# Side-chain swaps in a minibinder against a Streptomyces oxidase family protein

The site on this target, a pyridoxamine 5'-phosphate oxidase family protein from an unclassified Streptomyces, posed a mixed chemical problem. A binder had to cover nonpolar side chains on helices and strands while accommodating the polar groups, acidic residues and exposed backbone around them. Nothing was assayed: all structures and effects on binding were computed.

Target sequence: MPTDDDRALQLLTSVPFGRVTTSMRAMPFVAPARHFVGADSVVLRMHKGLGYHRACGGSVVTYSADNFGSGERNLWSVQCTGTAQLTAPTPRETALFEAEPQPLQVDSEPFEPVYLRLVPQFVIVHTLDYAVERQVRHAASTII

Starting binder sequence: GVIEILEKAAEIVEESGDEDKYELFLLILNRAVNFYNSPAGDKDLSGKIKELFQKVRKKAIASR

A model of the two together, with the target as the first chain:
């Protein structure tokens, strides 16, 4: 049966980056991540610095991504919530991750990757569908 | 073309029934979707690869 999980994971394949939201001592924190979508999970690559990964491991987190900067008129935002676990990629997965470009520095520190696995327990998909104006007016706006 | 190659690879992965090969192939498809979905990429091809991703993902879950 198609589910919001199926739709959310498919949408996540469309973009490379998102944000992990977690709580440390009742304060929300948001950290950027590169993600990859597996069969029923999302693998997140984050920077080890500042210890955000320790706050995420074994905790309920929300991972969110969107297509807001795409230039598309049909916008979406996905939020996946579940328990995140620190993980070690397989040697083959490590090779794929290492072949991909990585930041040289994060907040002026050398990048040190860590990986989390998130199995969504529930998801939210928001859509923002911009109206298509009449053809004549819309075409003029598109040109500008 | 690229989609035909990926579809043939998907058949090989499906015949294997190997969970690790499924997960690795899904990572490869995800990277391909991102690559072709760039501004200079091929959005039609990216869309076809996303459809293949979903098919393979469903089969991976069903094979467990």
């Amino acid at each position: 049966m198609p589910t919001d999980d199926d739709r959310a994971l498919q949408l996540l394949t469309s973009v490379p980056f998102g944000r992990v939201t977690t709580s440390m001592r009742a304060m929300p924190f948001v950290a950027p991540a590169r993600h990859f979508v597996g069969a029923d999970s999302v693998v997140l690559r984050m920077h080890k610095g500042l210890g955000y990964h320790r706050a995420c491991g074994g905790s309920v987190v929300t991972y969110s991504a969107d297509n807001f900067g795409s230039g598309e008129r049909n916008l979406w935002s996905v939020q996946c919530t579940g328990t995140a676990q620190l993980t070690a990629p397989t040697p083959r997965e490590t090779a794929l991750f290492e072949a991909e470009p990585q930041p040289l520095q994060v907040d002026s520190e050398p990048f040190e990757p860590v990986y989390l696995r998130l199995v969504p327990q529930f998801v939210i998909v928001h859509t923002l569908d911009y109206a298509v104006e009449r053809q004549v007016r819309h075409a003029a706006s598109t040109i500008i | 073309g690229v989609i035909e190659i990926l579809e043939k690879a998907a058949e090989i992965v499906e015949e294997s029934g190997d969970e690790d090969k499924y997960e690795l192939f899904l990572l490869i498809l995800n990277r391909a979707v991102n690559f072709y979905n760039s501004p200079a990429g091929d959005k039609d091809l990216s869309g076809k690869i996303k459809e293949l991703f979903q098919k393979v993902r469903k089969k991976a879950i069903a094979s467990r």

The 64-residue binder faced the site with its second and third helices. Each trial altered the running best, initially the starting design, and was compared with it.

## Trial 1: Val33 to Thr

Val33 to Thr was predicted to reduce affinity for the target. On the binder's second helix, Val33 had only grazed target Thr13 and Ser14, yet the variant could not be placed reliably. So little contact did not explain the loss, though threonine's weaker helix preference may have contributed.

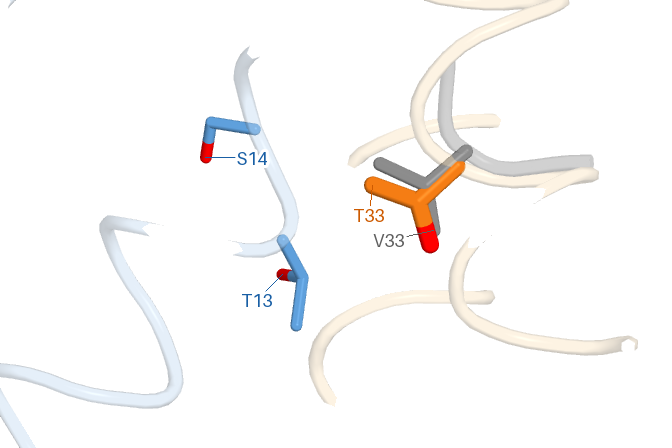
Val33 to Thr beside target Thr13 and Ser14, with the old side chain gray, the new one orange and target residues blue. The close-ups each come from a single predicted structure, whose polar contacts are dashed; the discussion ignores those that don't recur across predictions.

## Trial 2: Phe53 to Ile

After Phe53 to Ile, the modelled interface was plausibly much less stable. The ring had extended from the third helix onto target Thr13 and Val37, and no dependable binding arrangement emerged without it. The shorter, branched isoleucine probably could not cover that surface.

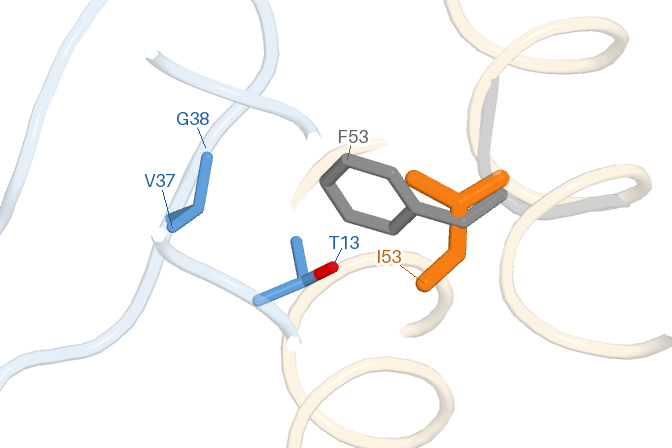
Phe53 to Ile, overlaid on the earlier pose, with target Thr13, Val37 and Gly38.

## Trial 3: Arg31 to Glu

After Arg31 to Glu, the binder was expected to hold the target far more loosely. Arg31, on the second helix, had rested against target Phe36 and hydrogen-bonded to the backbone of target Leu96. The variant's placement was uncertain. Glutamate cannot donate that bond, and its charge may have been unwelcome near target Glu100.

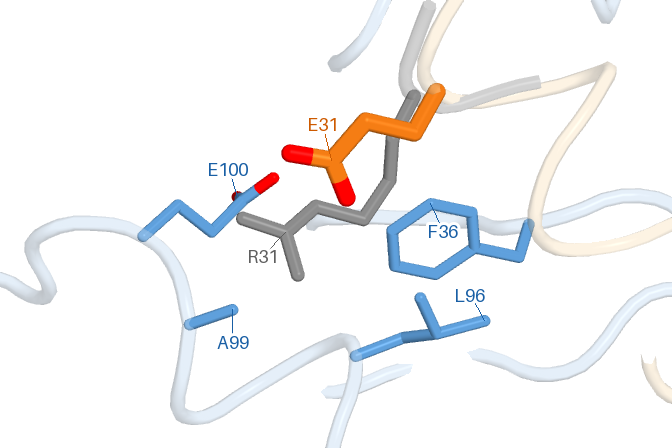
Arg31 to Glu with target Phe36, Leu96, Ala99 and Glu100.

## Trial 4: Phe53 to Trp and Ile61 to Lys

For Phe53 to Trp with Ile61 to Lys, predicted binding was sharply up. Trp53 kept the contacts with target Thr13 and Val37, reached target Leu9 and Gln10, and hydrogen-bonded to the Val37 backbone, as a phenyl ring cannot. Further along the third helix, Lys61 exchanged isoleucine's contact with target Ala39 for a salt bridge to target Asp40.

Both the larger ring and the complementary charge plausibly helped, but neither was tested alone. The pair was carried forward in the new running best.

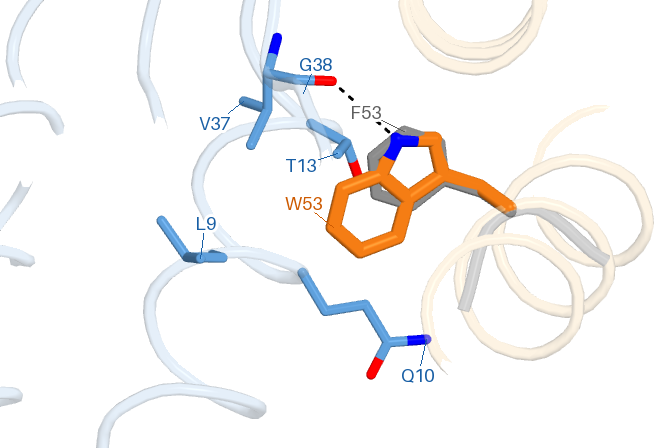
Phe53 to Trp with target Leu9, Gln10, Thr13, Val37 and Gly38.

## Trial 5: Arg31 to Ile and Ala60 to Phe

Per the model, Arg31 to Ile with Ala60 to Phe moved binding steeply downward. Ile31 still lay against target Phe36 and Leu96, and Phe60 pressed on target Ala39, which alanine had scarcely reached. However, binder Glu23 lost its hydrogen bond to the Ala39 backbone. Either the lost positive charge or the added bulk could have been responsible.

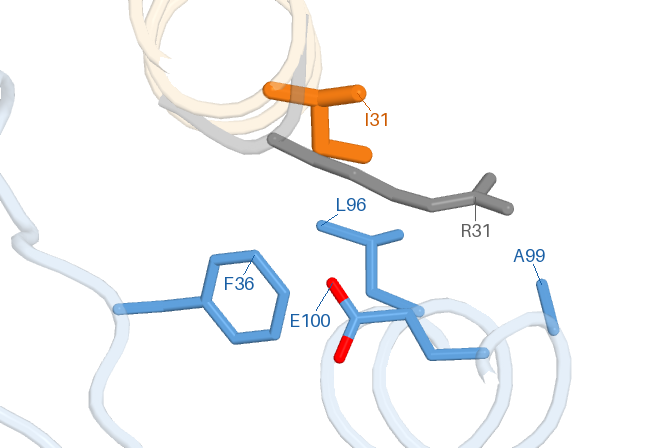
Arg31 to Ile with target Phe36, Leu96, Ala99 and Glu100.

## Trial 6: Leu27 to Pro

Leu27 to Pro was predicted to reduce affinity greatly. Leu27 had nestled among target Phe36, Val37, Val43, Glu93 and Leu96, and the variant found no convincing position. Proline probably both vacated this largely nonpolar patch and distorted the second helix, since it lacks a backbone NH.

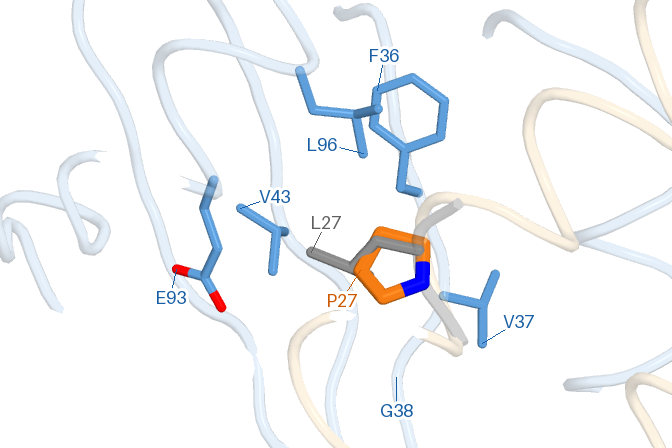
Leu27 to Pro, overlaid on the earlier pose, with target Phe36, Val37, Val43, Glu93 and Leu96.

## Trial 7: Gln54 to Leu

After Gln54 to Leu, the modelled interface was plausibly as stable as before. From the third helix, leucine retained glutamine's contact with target Gln10 and also touched target Pro2 and Asp6. Covering this mostly polar surface apparently earned little, and the swap was not kept.

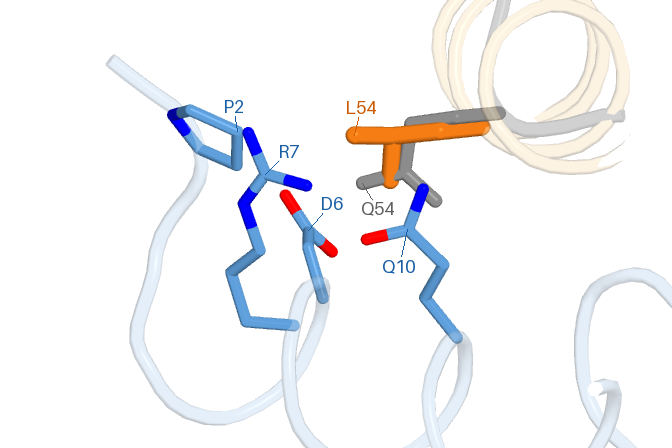
Gln54 to Leu with target Pro2, Asp6, Arg7 and Gln10.

## Trial 8: Ile28 to Ala

After Ile28 to Ala, the binder was expected to hold the target more tightly. Alanine still touched target Leu96, while binder Arg31 regained a hydrogen bond to that residue's backbone, lost in trial 4. Binder Leu24 also reached target Glu93. The smaller, helix-favoring residue may have let the second helix settle more comfortably. Ala28 joined Trp53 and Lys61 in the running best.

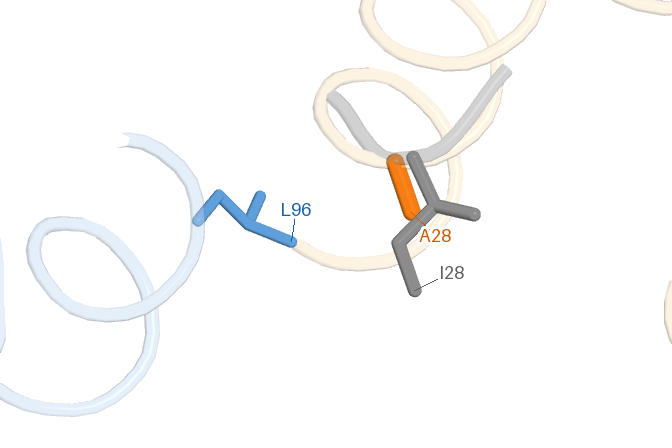
Ile28 to Ala with target Leu96.

## Trial 9: Lys50 to Ser

For Lys50 to Ser, predicted binding was down. Lys50, on the third helix, had lain against target Gln10 and hydrogen-bonded to target Ser14. Serine bonded to Gln10 instead, apparently too short to reach Ser14. Binder Arg31 also lost its hold on target Leu96, and binder Arg57 its salt bridge to target Asp40.

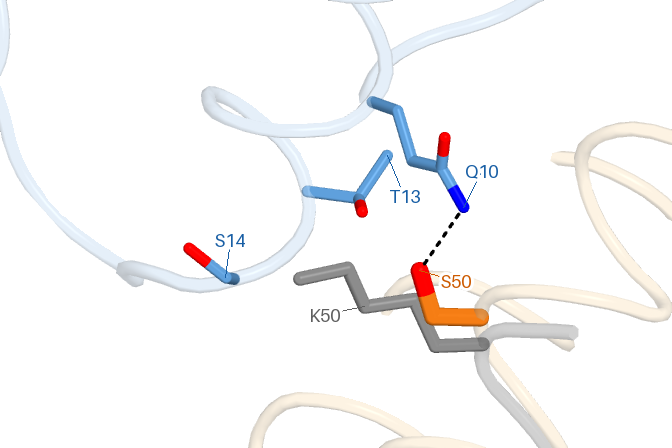
Lys50 to Ser with target Gln10, Thr13 and Ser14.

## Trial 10: Val33 to Thr

Per the model, Val33 to Thr moved binding downward in this background too. Both side chains merely brushed target Thr13, so the contacts again offered no explanation. An effect within the binder remained possible.

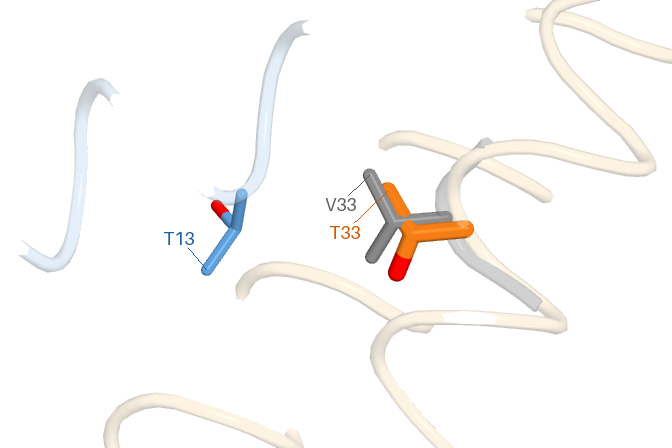
Val33 to Thr with target Thr13.

## Trial 11: Asn30 to Gln and Lys50 to Leu

Asn30 to Gln with Lys50 to Leu was predicted to reduce affinity. Asn30, on the second helix, had hydrogen-bonded to the backbone of target Thr13 and Val37; the longer glutamine traded Thr13 for target His35. Leu50 covered target Gln10, Thr13 and Ser14 but could not hydrogen-bond to Ser14. Binder Leu27 also slipped off target Val37 and Val43. The swaps' individual costs were not resolved.

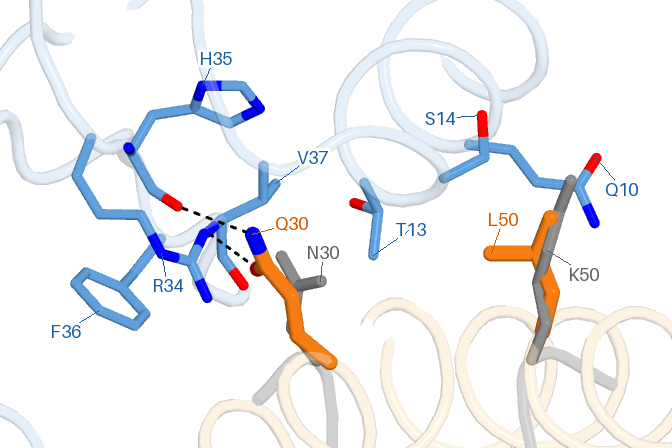
Asn30 to Gln and Lys50 to Leu with target Gln10, Thr13, Ser14, His35, Phe36 and Val37.

## Trial 12: Asn34 to Gln and Lys58 to Arg

After Asn34 to Gln with Lys58 to Arg, the modelled interface was plausibly less stable. On the second helix, Gln34 kept asparagine's contacts with target Pro16 and Arg34, but its backbone partners shifted from target Thr13 to Val15 and His35. Neither residue at binder position 58 engaged the target consistently. Binder Asn30 lost contact with target Phe36, and binder Trp53 with target Leu9.

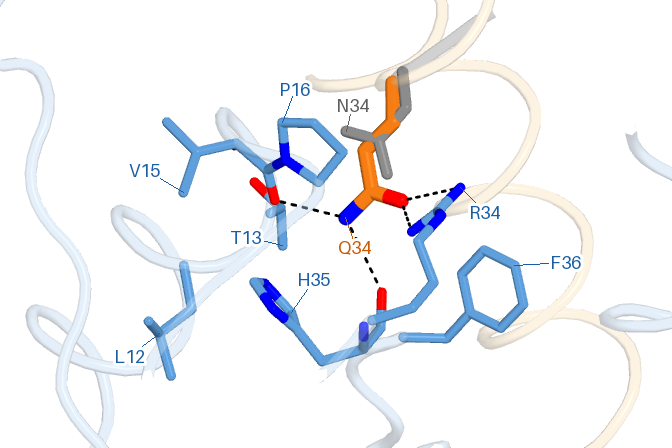
Asn34 to Gln with target Thr13, Val15, Pro16, Arg34 and His35.

## Trial 13: Gln54 to Leu

After Gln54 to Leu, the binder was this time expected to hold the target more loosely. Gln54 now hydrogen-bonded to target Gln10, which it had not done before trial 7. Leucine touched target Asp6, Arg7 and Gln10 but forfeited that bond, possibly explaining the different result. Salt bridges from binder Arg57 to target Asp40 and binder Lys61 to target Asp6 also disappeared.

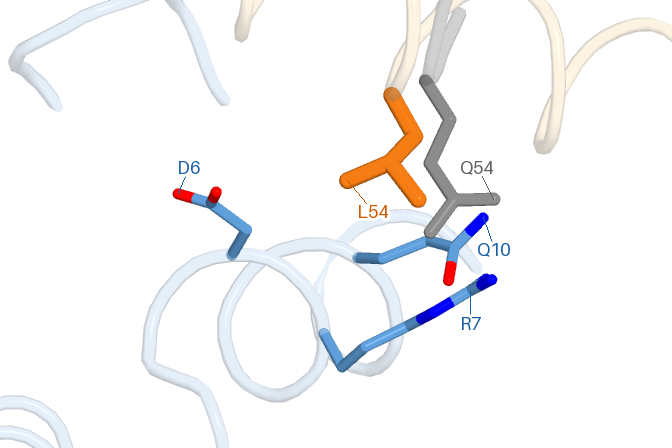
Gln54 to Leu with target Asp6, Arg7 and Gln10.

## Trial 14: Arg57 to His and Lys61 to Arg

For Arg57 to His with Lys61 to Arg, predicted binding was down. Both original third-helix residues had formed salt bridges with target Asp6 and Asp40. The shorter, mostly neutral His57 formed neither, bonding to the backbone of target Gly38 and Ala39, while Arg61 retained only the Asp40 bridge. Weaker charge pairing was a likely cost of the combination.

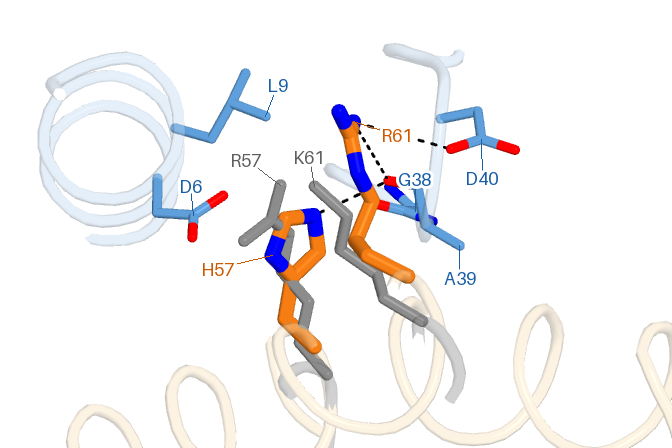
Arg57 to His and Lys61 to Arg with target Asp6, Gly38, Ala39 and Asp40.

## Trial 15: Leu26 to Asp and Ala60 to Pro

Per the model, Leu26 to Asp with Ala60 to Pro moved binding far downward. Leu26 had covered target Gly38 and Ala39, with binder Ala60 just skirting the latter. No trustworthy complex emerged. A carboxylate beside this acidic loop, a proline in the third helix, or both could have caused the loss.

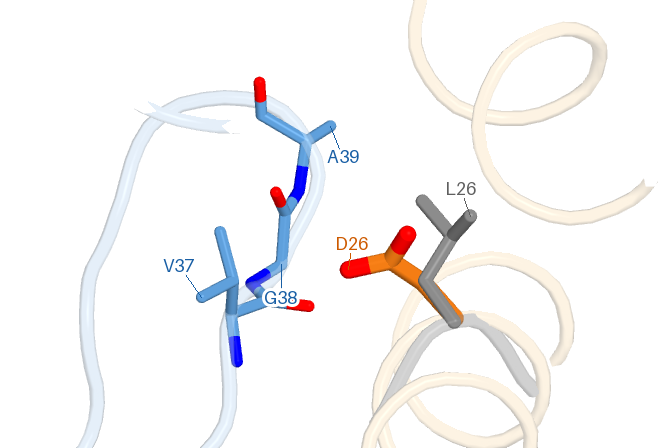
Leu26 to Asp, overlaid on the earlier pose, with target Val37, Gly38 and Ala39.

## Trial 16: Asn34 to Gln

Asn34 to Gln alone was predicted to preserve affinity, and was not kept. Glutamine again bonded to the backbone of target Val15 and His35 in place of Thr13, apparently an even exchange. This suggested that the loss in trial 12 came from Lys58 to Arg or from the pairing.

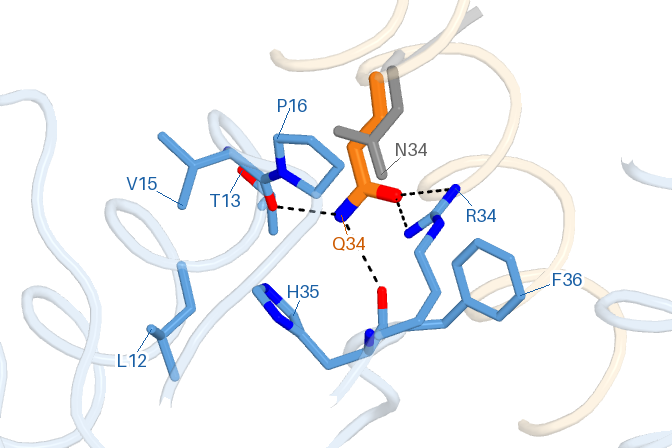
Asn34 to Gln with target Thr13, Val15, Pro16, Arg34 and His35.

## Trial 17: Lys50 to Gln and Arg57 to Glu

After Lys50 to Gln with Arg57 to Glu, the modelled interface was plausibly far less stable, and the binder's position was uncertain. The swaps removed the lysine that bonded to target Ser14 and put an acid where arginine had paired with target Asp6 and Asp40. Repulsion was a likely contributor, though it was not isolated.

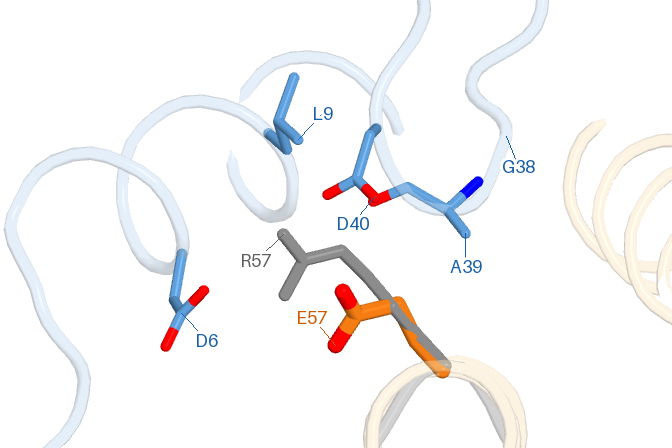
Arg57 to Glu, overlaid on the earlier pose, with target Asp6, Ala39 and Asp40.

## Trial 18: Phe25 to Glu

After Phe25 to Glu, the binder was expected to hold the target much more loosely. Neither side chain made lasting target contact, yet binder Leu27 left target Val37 and Val43, and binder Asn30 left target Phe36. The phenyl ring may have supported the second helix within the binder's own fold.

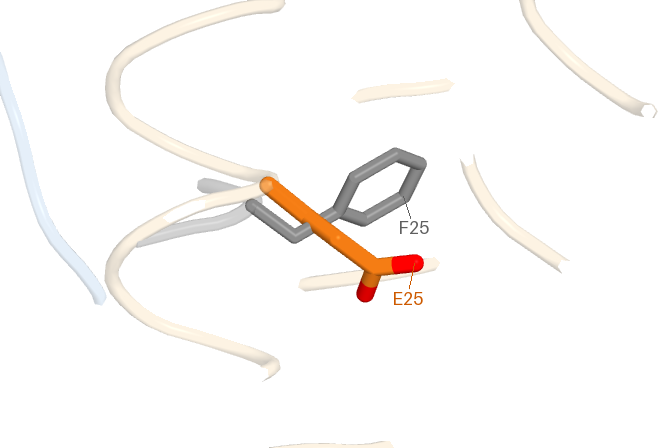
Phe25 to Glu, with no target residue near enough to be drawn.

## Trial 19: Glu23 to Ser and Lys50 to Arg

For Glu23 to Ser with Lys50 to Arg, predicted binding was sharply down. On the second helix, serine lost glutamate's contact with target Gly38 and its bond to the target Ala39 backbone. Arg50 lay along target Gln10, Thr13 and Ser14 without lysine's bond to Ser14, so keeping the charge did not preserve the interaction. Binder Arg31 also lost its salt bridge to target Glu100. Neither swap could be singled out.

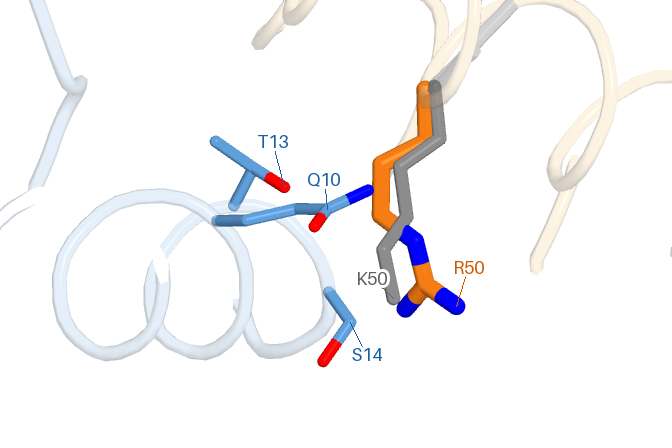
Lys50 to Arg with target Gln10, Thr13 and Ser14.

## The resulting design

The best design came from trial 8 and carried Ile28 to Ala, Phe53 to Trp and Ile61 to Lys. It was predicted to bind far better than the starting design, through a confidently modelled interface.

Final binder sequence: GVIEILEKAAEIVEESGDEDKYELFLLALNRAVNFYNSPAGDKDLSGKIKELWQKVRKKAKASR

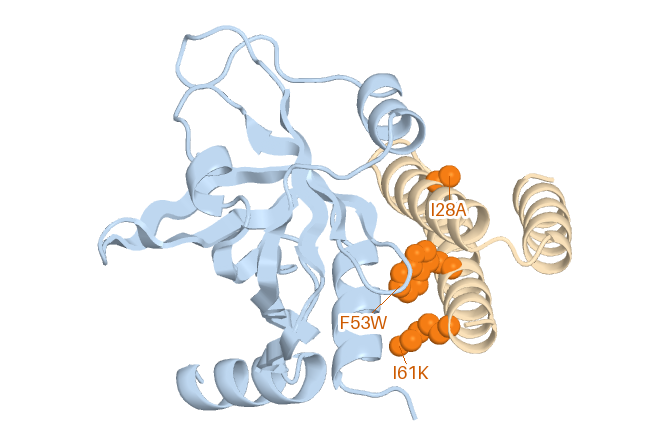
The final complex, with the target pale blue, the binder pale orange and side chains that differ from the start as orange spheres.

## What the target asked of a binder

The predictions favored a nonpolar center: a large aromatic at binder position 53, preferably tryptophan, over target Leu9, Thr13 and Val37, and leucine at binder position 27 against target Phe36, Val37 and Val43. Facing target Leu96, alanine at binder position 28 outperformed isoleucine.

Around that center, they favored the binder's Arg31 near target Leu96 and Glu100, its Arg57 and Lys61 opposite target Asp6 and Asp40, and its Lys50 and Gln54 bonding to target Ser14 and Gln10, respectively. Binder position 34 accepted either amide. Binder Glu23, Leu26 and Asn30 appeared worth retaining, although, like Arg57 and Lys61, they were tested only in paired swaps.

The predictions disfavored acids facing the target's carboxylates, prolines within the contact helices, and trading hydrogen bonds for nonpolar contact at the polar rim. They also favored keeping binder Phe25 and Val33, which mattered despite making little or no contact with the target.